# Fitting a minibinder to a Bacteroidota hydrolase-domain protein

How does a small protein grip a surface where exposed aromatic rings sit among both acidic and basic side chains? It must cover the rings without stranding charges or pressing like against like. The target posing this problem is a 3-keto-disaccharide hydrolase domain-containing protein from Bacteroidota. Nothing here is measured: all structures and outcomes are computed predictions.

Target sequence: MKRKSKFLYCIILVLLPCFLFGQKQQTLKLSNLYQQGKLKATNKNISIVTNDGEAYLKISEDKKEGIVWLPVKDFKNGTIEVEMRGKDVFQRSFIGLAFHGIDDTTYDAVYCRPFNFFAKDSVRRVHAVQYISHPDFTWEKLRNERNAVFEKSIINPPNPNHWFTMKLVIDNTTVKVYINNAVIPSLTVEKLNKRKVGKIGLFTADSSGGNFKTLQITYH

Starting binder: MFLFSKETREKFPEYSEDFFYELEDELFKYIDEEGDLDDDEKAELAIRFFKERGLDDLADYMKNRFWF

This is the structural model for those sequences.
Amino acid sequence: MKRKSKFLYCIILVLLPCFLFGQKQQTLKLSNLYQQGKLKATNKNISIVTNDGEAYLKISEDKKEGIVWLPVKDFKNGTIEVEMRGKDVFQRSFIGLAFHGIDDTTYDAVYCRPFNFFAKDSVRRVHAVQYISHPDFTWEKLRNERNAVFEKSIINPPNPNHWFTMKLVIDNTTVKVYINNAVIPSLTVEKLNKRKVGKIGLFTADSSGGNFKTLQITYH
Amino acid sequence: MFLFSKETREKFPEYSEDFFYELEDELFKYIDEEGDLDDDEKAELAIRFFKERGLDDLADYMKNRFWF
Repeated sequence: MKRKSKFLYCIILVLLPCFLFGQKQQTLKLSNLYQQGKLKATNKNISIVTNDGEAYLKISEDKKEGIVWLPVKDFKNGTIEVEMRGKDVFQRSFIGLAFHGIDDTTYDAVYCRPFNFFAKDSVRRVHAVQYISHPDFTWEKLRNERNAVFEKSIINPPNPNHWFTMKLVIDNTTVKVYINNAVIPSLTVEKLNKRKVGKIGLFTADSSGGNFKTLQITYH
Repeated sequence: MFLFSKETREKFPEYSEDFFYELEDELFKYIDEEGDLDDDEKAELAIRFFKERGLDDLADYMKNRFWF
């Protein structure tokens, strides 16, 4: 009995230090950050929608792309996970995350095209999740020069009109993208720049908006 | 403008930024008036719309880039 009790303590003690001291987590309700006056948008209007006591952040469909930079410490490596919702409207829904951001023109981003999640055409189906590195590596440049390398289809895609989660795992130069807690990443890319630290933001493209609820950051 | 990136517009410098904004707005009005298209049909309609306006080089560029 005493040996089994000591063995159980050793297992618990070994696991606890690695889990608690190896990572730092932060959970953000984006509607709360808005209410606190902590969000700043460029080119976009932001507002809150409240349904049955649950609130979410809405970004408008105004012209030009917009980043809503989050009031958090600079991010290096770790995970960024967001609950977001676009819409199934042709060429009108581009929604995701910016990271390692310097300013409104200089950042990495990963975003989805919900209108392509279930596209019948195999070429459009591949344009479902996209990596970019602004200003030098736009989606258009990457597609023209290296089609389907920085963009992929989503295996078992979410309903394009429903809430889904996107998780970015960023480790040095590697970015992996997971949709709805998938075990396999939908996209894996090497960053196209030397930035290793910067801001985290909410990304929506020109004439596109979206809805965002909860964001989780794990700092590695 | 989300159909015509800066890179696309630079390949067709004969057209102004305002021309591309107006073309995009007209295209989506044209698509909306059809009312019952799926997204594959909308993409094909967009290519036809450009060609009907004498924008054949732009139409071919957009088609070959898989811009959707």

Edits always refer to the 68-residue binder, and any residue numbered higher belongs to the target. Each variant is built on and compared with the incumbent, the best design so far.

## Trp67Tyr

In the binder's C-terminal loop, Trp67 rests against the target's Gln91 and Trp139. Could tyrosine weaken the interaction?

Unlikely; it is predicted to strengthen it, and this variant becomes the incumbent. Tyr67 keeps the Trp139 contact and gains hydrogen bonds to Glu140 and, through its backbone, Gln91, although Arg65 loses its salt bridge to Glu140. A smaller ring with a hydroxyl may suit this partly polar spot.

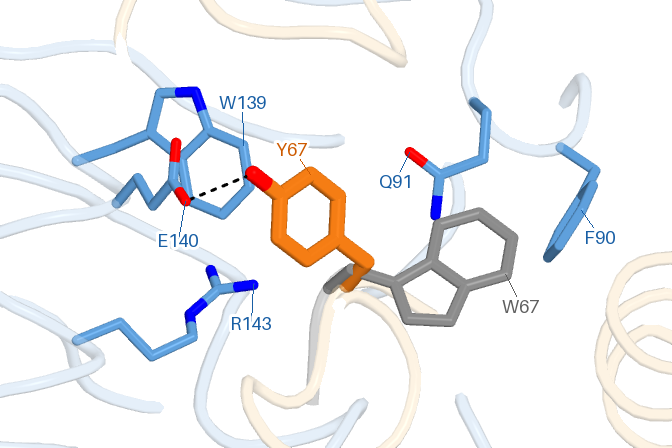
Trp67Tyr near Gln91, Trp139 and Glu140, with the old side chain gray, the new one orange and target residues blue. These views use one predicted model apiece and draw its polar contacts as dashes; some don't hold up in repeat predictions, and the text doesn't count them.

## Asp39Leu/Asp40His/Phe66Met/Phe68Ile

In helix 3, Asp39 touches Phe90 and Asp40 pairs with Arg124. In the terminal loop, Phe66 meets Val123, and Phe68 meets Phe90 and Gln91. What is expected from replacing all four?

Binding is likely much impaired, and no reliable bound arrangement emerges. Removing a salt bridge and two rings together may be too much, but no single edit can be blamed.

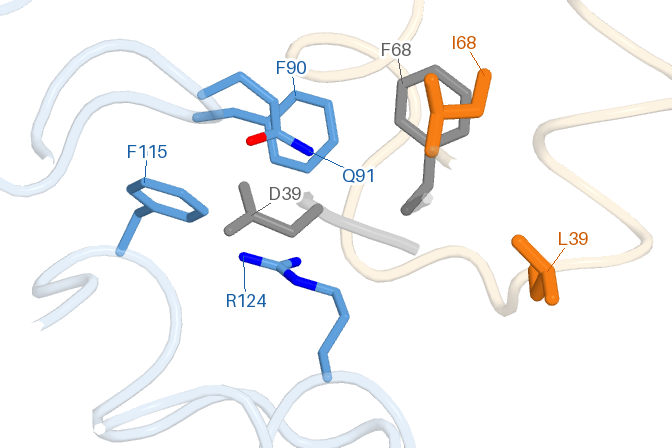
Phe68Ile and Asp39Leu, with the target's Phe90, Gln91, Phe115 and Arg124.

## Ala43Val

Ala43, in helix 3, only grazes Phe90. Would valine strengthen the grip?

No, the modelled grip weakens. Val43 finds no lasting target contact, and Tyr67 loses its hydrogen bond to Glu140. A branched side chain, less favorable in helices than alanine, may disturb how this helix sits.

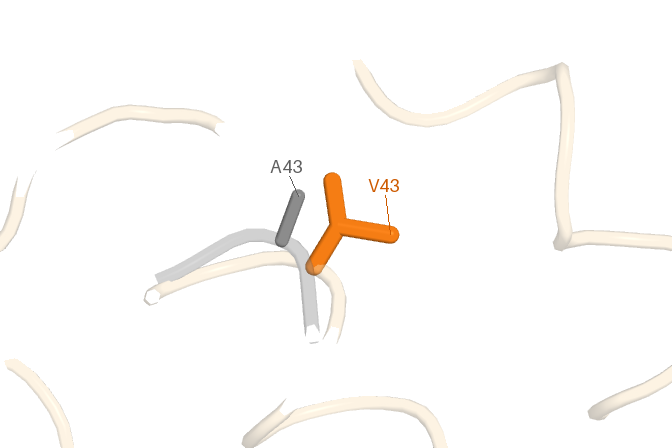
Ala43Val, with no target residue near enough to draw.

## Asp40Met

Asp40 forms a salt bridge with Arg124 but also lies near the negative Asp121. Is neutral methionine a gain, a loss or a wash?

A large predicted loss, with no dependable placement on the target. Pairing with Arg124 probably matters more than escaping Asp121's repulsion.

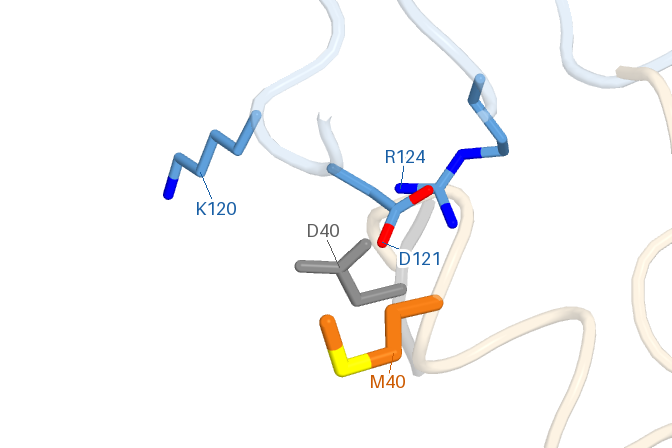
Asp40Met laid onto the earlier pose, beside the target's Lys120, Asp121 and Arg124.

## Phe66Val

Phe66 leans on Val123 while its backbone hydrogen-bonds to Arg143. Could valine weaken the interaction?

Yes, it likely does. Val66 still reaches Val123, but the Arg143 bond disappears and neighboring Tyr67 lets go of Glu140. Branching so near the backbone may reshape the loop.

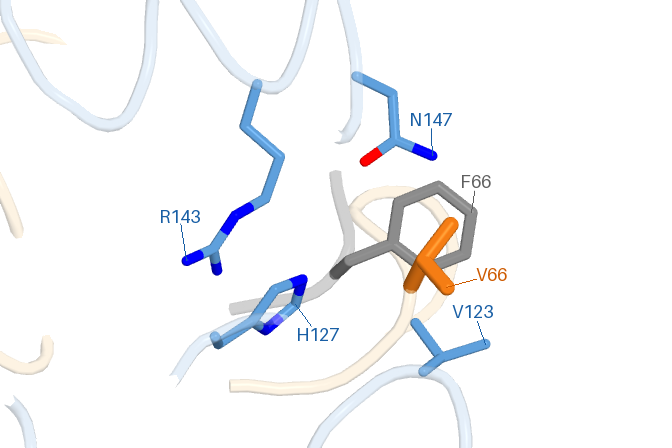
Phe66Val, with the target's Val123, His127, Arg143 and Asn147.

## Asp39Asn

Asp39 lies against Phe90, close to the like-charged Asp88. How is its amide counterpart expected to compare?

Binding is likely improved, making this the incumbent. Asn39 keeps Phe90 and hydrogen-bonds to Asp88 and the Phe115 backbone, while Asp40 gains contacts with Ala119 and Lys120. The amide plausibly turns repulsion into attraction at nearly the same size. Tyr67's hydrogen bond to Glu140 drops out, so it appears dispensable.

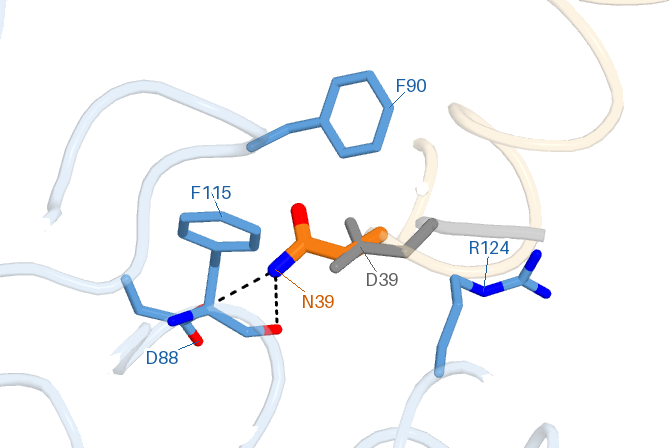
Asp39Asn among the target's Asp88, Phe90, Phe115 and Arg124.

## Ala43Glu

Ala43 now nestles against Phe90 and Arg124. Would glutamate strengthen the grip?

No, predicted binding falls sharply. Glu43 makes a salt bridge with Arg124, but it also approaches Asp121, and Asp40 loses its packing against Ala119 and Arg124. As with valine, a larger side chain seems to fit poorly, here with repulsion added.

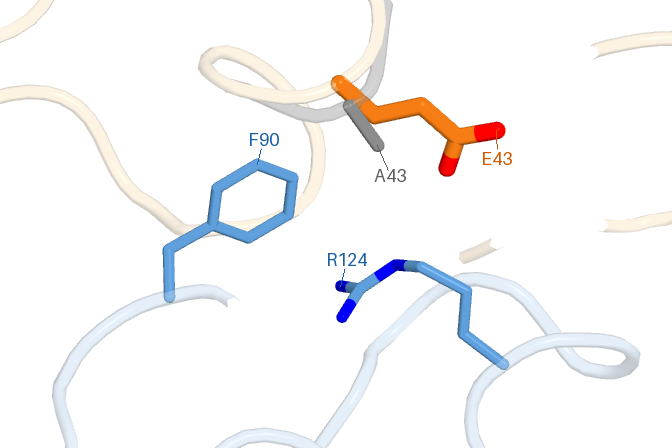
Ala43Glu beside the target's Phe90 and Arg124.

## Phe66Arg

Phe66 now touches Val123, Arg143 and Asn147, with its backbone still bonded to Arg143. Is arginine a gain, a loss or a wash?

A predicted gain, and the edit is carried forward. Arg66 keeps the same partners, and distant Glu7 adds packing against Thr138. These contacts do not explain the improvement, though the position evidently needs no ring.

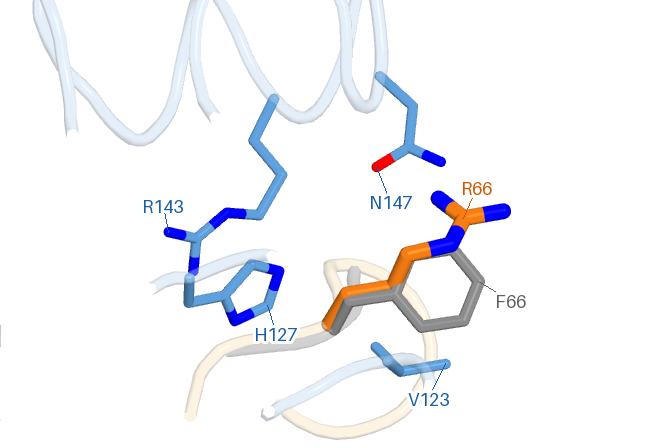
Phe66Arg, with the target's Val123, His127, Arg143 and Asn147.

## Arg66Asn

Arg66 lies along Val123, Arg143 and Asn147. Could the shorter asparagine weaken the interaction?

Unlikely; predicted binding stays similar, and the incumbent keeps arginine. Asn66 gives up packing on Arg143 and Asn147 but retains Val123 and the backbone bond to Arg143. Neither length nor positive charge seems essential.

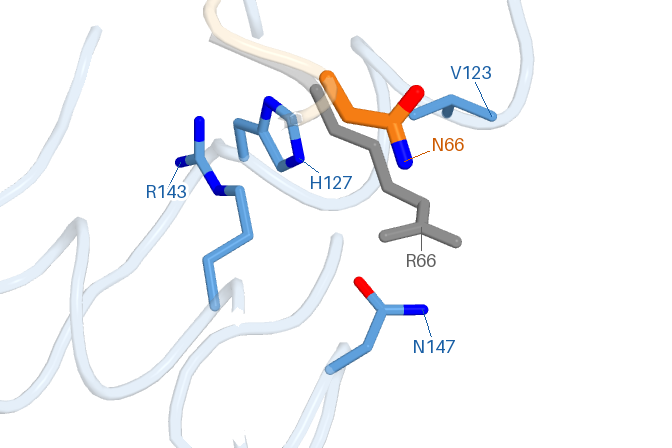
Arg66Asn, with the target's Val123, His127, Arg143 and Asn147.

## Asp40Glu

Besides pairing with Arg124, Asp40 packs against it, Ala119 and Lys120, and hydrogen-bonds to the backbones of Lys120 and Asp121. What is expected from one extra methylene?

Binding is likely much impaired. Glu40 preserves the salt bridge and hydrogen bonds but loses packing on Ala119 and Arg124, and the binder's Phe28 leaves Phe90. The longer side chain may hold the binder too far out, so charge alone appears insufficient.

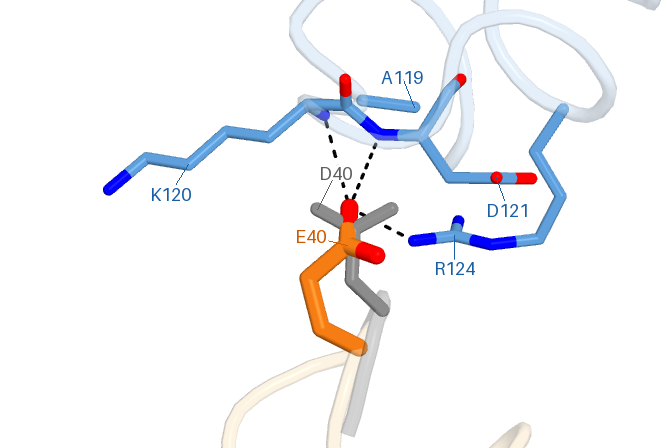
Asp40Glu, with the target's Ala119, Lys120, Asp121 and Arg124.

## Asn39Asp/Asp40Glu/Lys42Arg/Arg66Phe

Asn39 bonds to Asp88, Asp40 pairs with Arg124, Lys42 in helix 3 rests on Phe90, and Arg66 touches Val123. Would these four edits strengthen the grip?

No, the modelled grip is far weaker, and the binder shifts. Glu40 and Phe66 have no stable partners, Asp39 lies near Asp121, and Arg42 pairs with Asp121 but approaches Arg124. Asp40Glu is damaging alone and two edits undo earlier gains, so Arg42 cannot be judged.

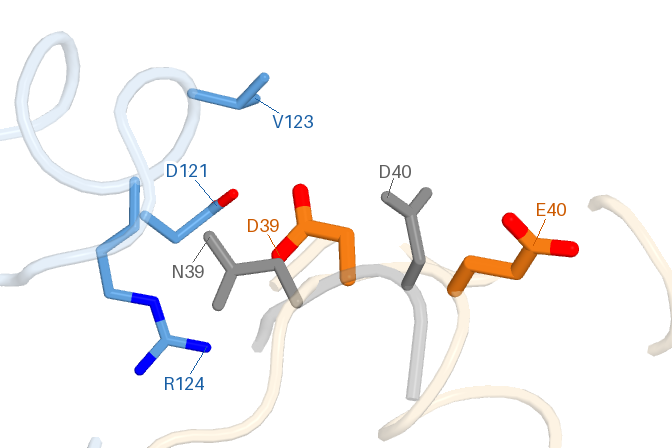
Asn39Asp and Asp40Glu, with the target's Asp121, Val123 and Arg124.

## Glu7Asp/Asp38Asn/Tyr61Lys/Phe68Leu

Glu7 in helix 1 hydrogen-bonds to Thr138, and Tyr61 in helix 4 to Glu140. The loop residue Asp38 pairs with Lys120, while Phe68 contacts Phe90, Gln91 and Arg124. Is this set a gain, a loss or a wash?

A large predicted loss. Asp7 still bonds to Thr138, Lys61 forms a salt bridge with Glu140, and Leu68 keeps the ring's partners. However, Asn38 loses Lys120, and Asp40 slips from it too. That may contribute, though no variant isolates it.

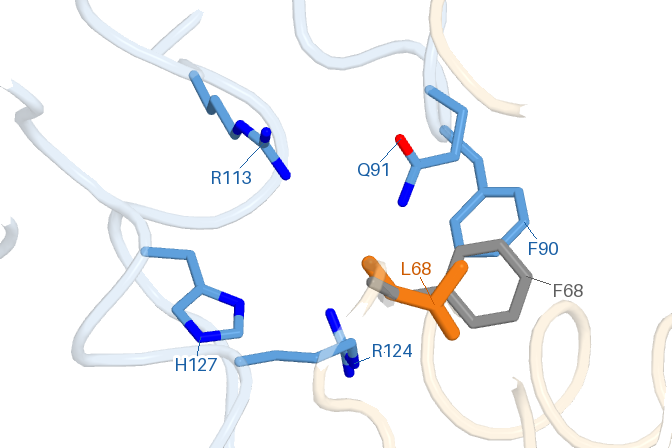
Phe68Leu among the target's Phe90, Gln91, Arg113, Arg124 and His127.

## Ser5Asn

Ser5, in the N-terminal loop, hydrogen-bonds to Glu140. Could asparagine weaken the interaction?

Yes, it likely weakens it greatly. Asn5 keeps the bond and Tyr67 regains Glu140, while Glu7 loses packing on Thr138. The larger amide may crowd this spot, but the contacts hardly explain so large a loss.

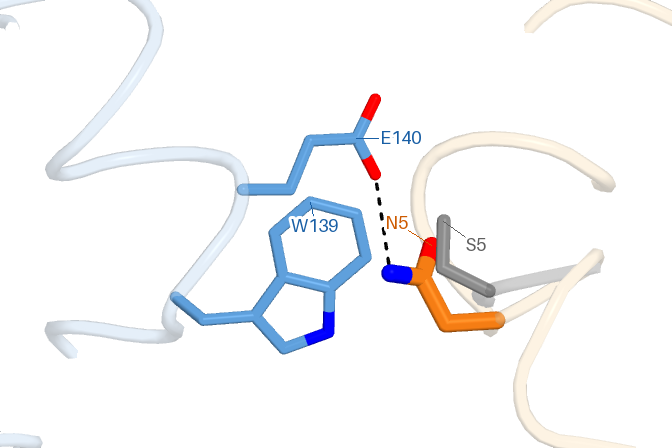
Ser5Asn beside the target's Trp139 and Glu140.

## Phe68Ile

The terminal Phe68 fits against Phe90, Gln91 and Arg124, its backbone bonding to Asn116 and His127. How is isoleucine alone expected to compare?

Binding is likely impaired. Ile68 merely brushes Arg124, both backbone bonds vanish, and Thr8 and Tyr61 lose their hydrogen bonds to Glu140. Since leucine keeps the local contacts in the preceding variant, isoleucine's branching near the backbone may be the problem.

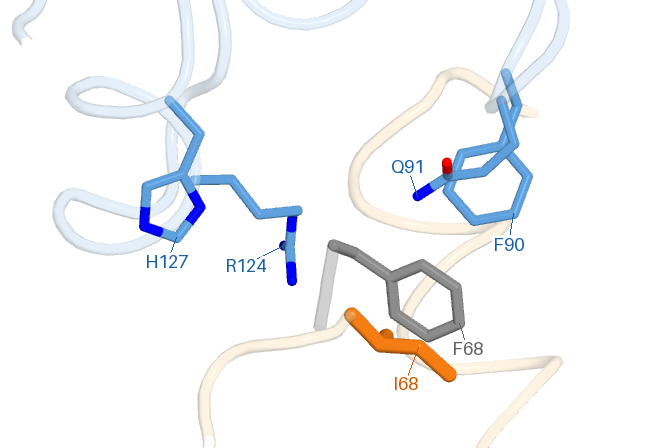
Phe68Ile, with the target's Phe90, Gln91, Arg124 and His127.

## Arg66Lys

Arg66 contacts Val123, Arg143 and Asn147. Would lysine, with the same charge, strengthen the grip?

No, predicted binding weakens. Lys66 loses only the packing against Arg143. Asparagine loses that too without penalty, so the contacts leave the difference unexplained.

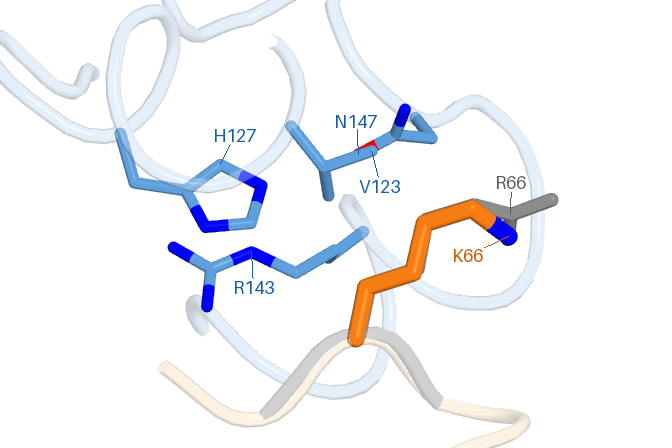
Arg66Lys, with the target's Val123, His127, Arg143 and Asn147.

## Ala43Val with Asn39 and Arg66 in place

In this incumbent, Ala43 sits against both Phe90 and Arg124. Is valine now a gain, a loss or a wash?

A large predicted loss. Val43 again has no lasting partner, the binder shifts, and Glu7 loses Thr138 and Glu140. The more closely seated helix may have even less room for branching.

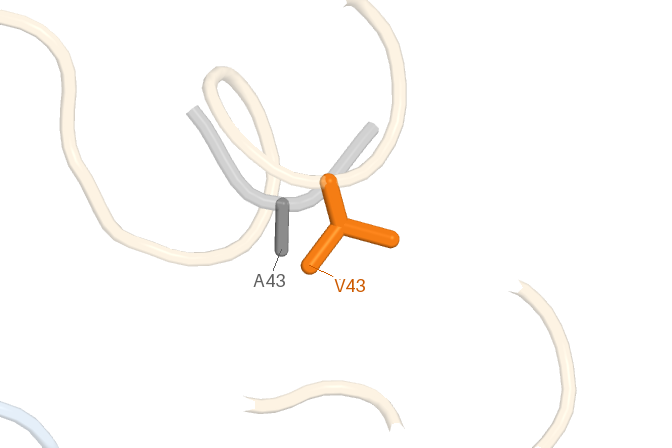
Ala43Val, with no target residue within drawing range.

## Phe2Gly/Ile31Leu/Glu34Asn/Asp57Glu

Phe2, in the N-terminal loop, touches Asp206, and Ile31 in helix 2 touches Phe90. Glu34 in a loop and Asp57 in helix 4 have no regular target partners. Could these edits weaken the interaction?

Unlikely; they are predicted to strengthen it, and all four join the incumbent. Gly2 bonds to Asp206 through its backbone, Leu31 keeps Phe90, and Asn34 and Glu57 stay off the interface. Glycine's flexibility may help the chain meet Asp206, but the credit belongs to the set.

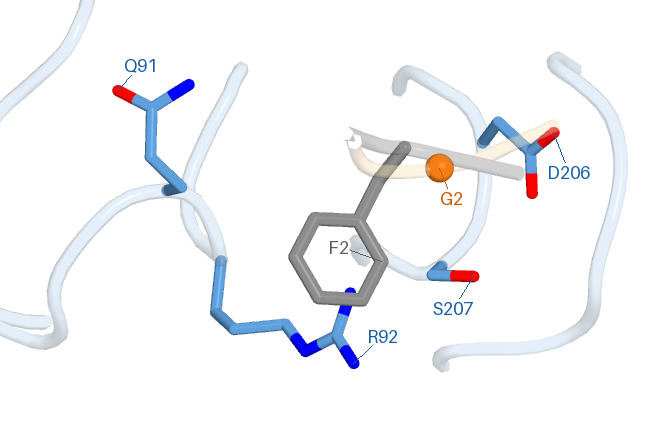
Phe2Gly near the target's Gln91, Arg92, Asp206 and Ser207.

## Lys42Leu

Lys42 lies against Phe90. What is expected from a purely hydrophobic leucine?

Binding is likely much impaired. Leu42 still touches Phe90, but the binder shifts, parting Leu3 from Gln91 and Glu7 from Thr138. Lysine's slender chain may cover the ring while its charged tip suits the polar surroundings.

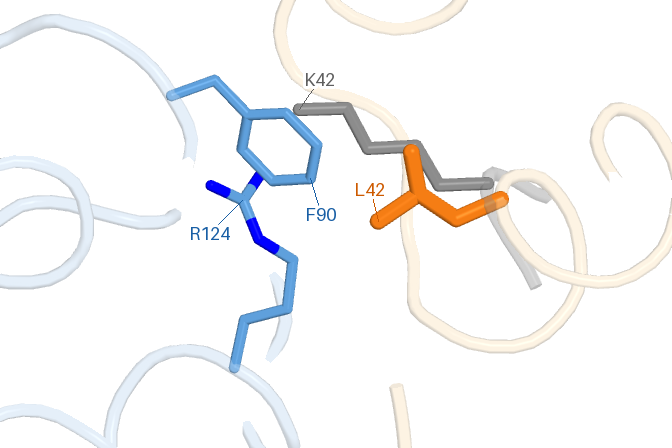
Lys42Leu, with the target's Phe90 and Arg124.

## What this target wants

The best design carries Phe2Gly/Ile31Leu/Glu34Asn/Asp39Asn/Asp57Glu/Phe66Arg/Trp67Tyr. It has a confidently modelled interface and is predicted to bind far better than the start.

Final binder: MGLFSKETREKFPEYSEDFFYELEDELFKYLDENGDLDNDEKAELAIRFFKERGLDELADYMKNRRYF

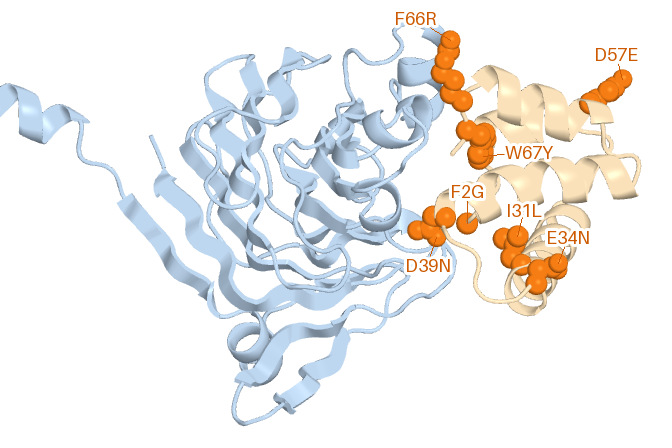
The final complex, with the target pale blue, the binder pale orange and side chains that differ from the start as orange spheres.

The predictions favor surrounding the target's Phe90 with the binder's Phe28, Leu31, Asn39, Lys42, Ala43 and Phe68. Helix 3 appears especially exacting: a neutral amide at 39 to meet Asp88, a short acid at 40 for Arg124 and the nearby backbone, lysine rather than leucine at 42, and little alanine at 43.

On the other side, the binder's Ser5, Thr8, Tyr61 and Arg65 engage Glu140, while its first two residues offer backbone bonds to Asp206. The terminal loop is predicted to do best with arginine or asparagine at 66, tyrosine at 67 against Trp139, and phenylalanine at 68.

The models discourage an acid beside Asp88, enlarging positions 5, 40 or 43, and β-branched side chains at 43, 66 or 68. They also warn against trusting charge alone, since a salt bridge can form or survive while the overall fit deteriorates.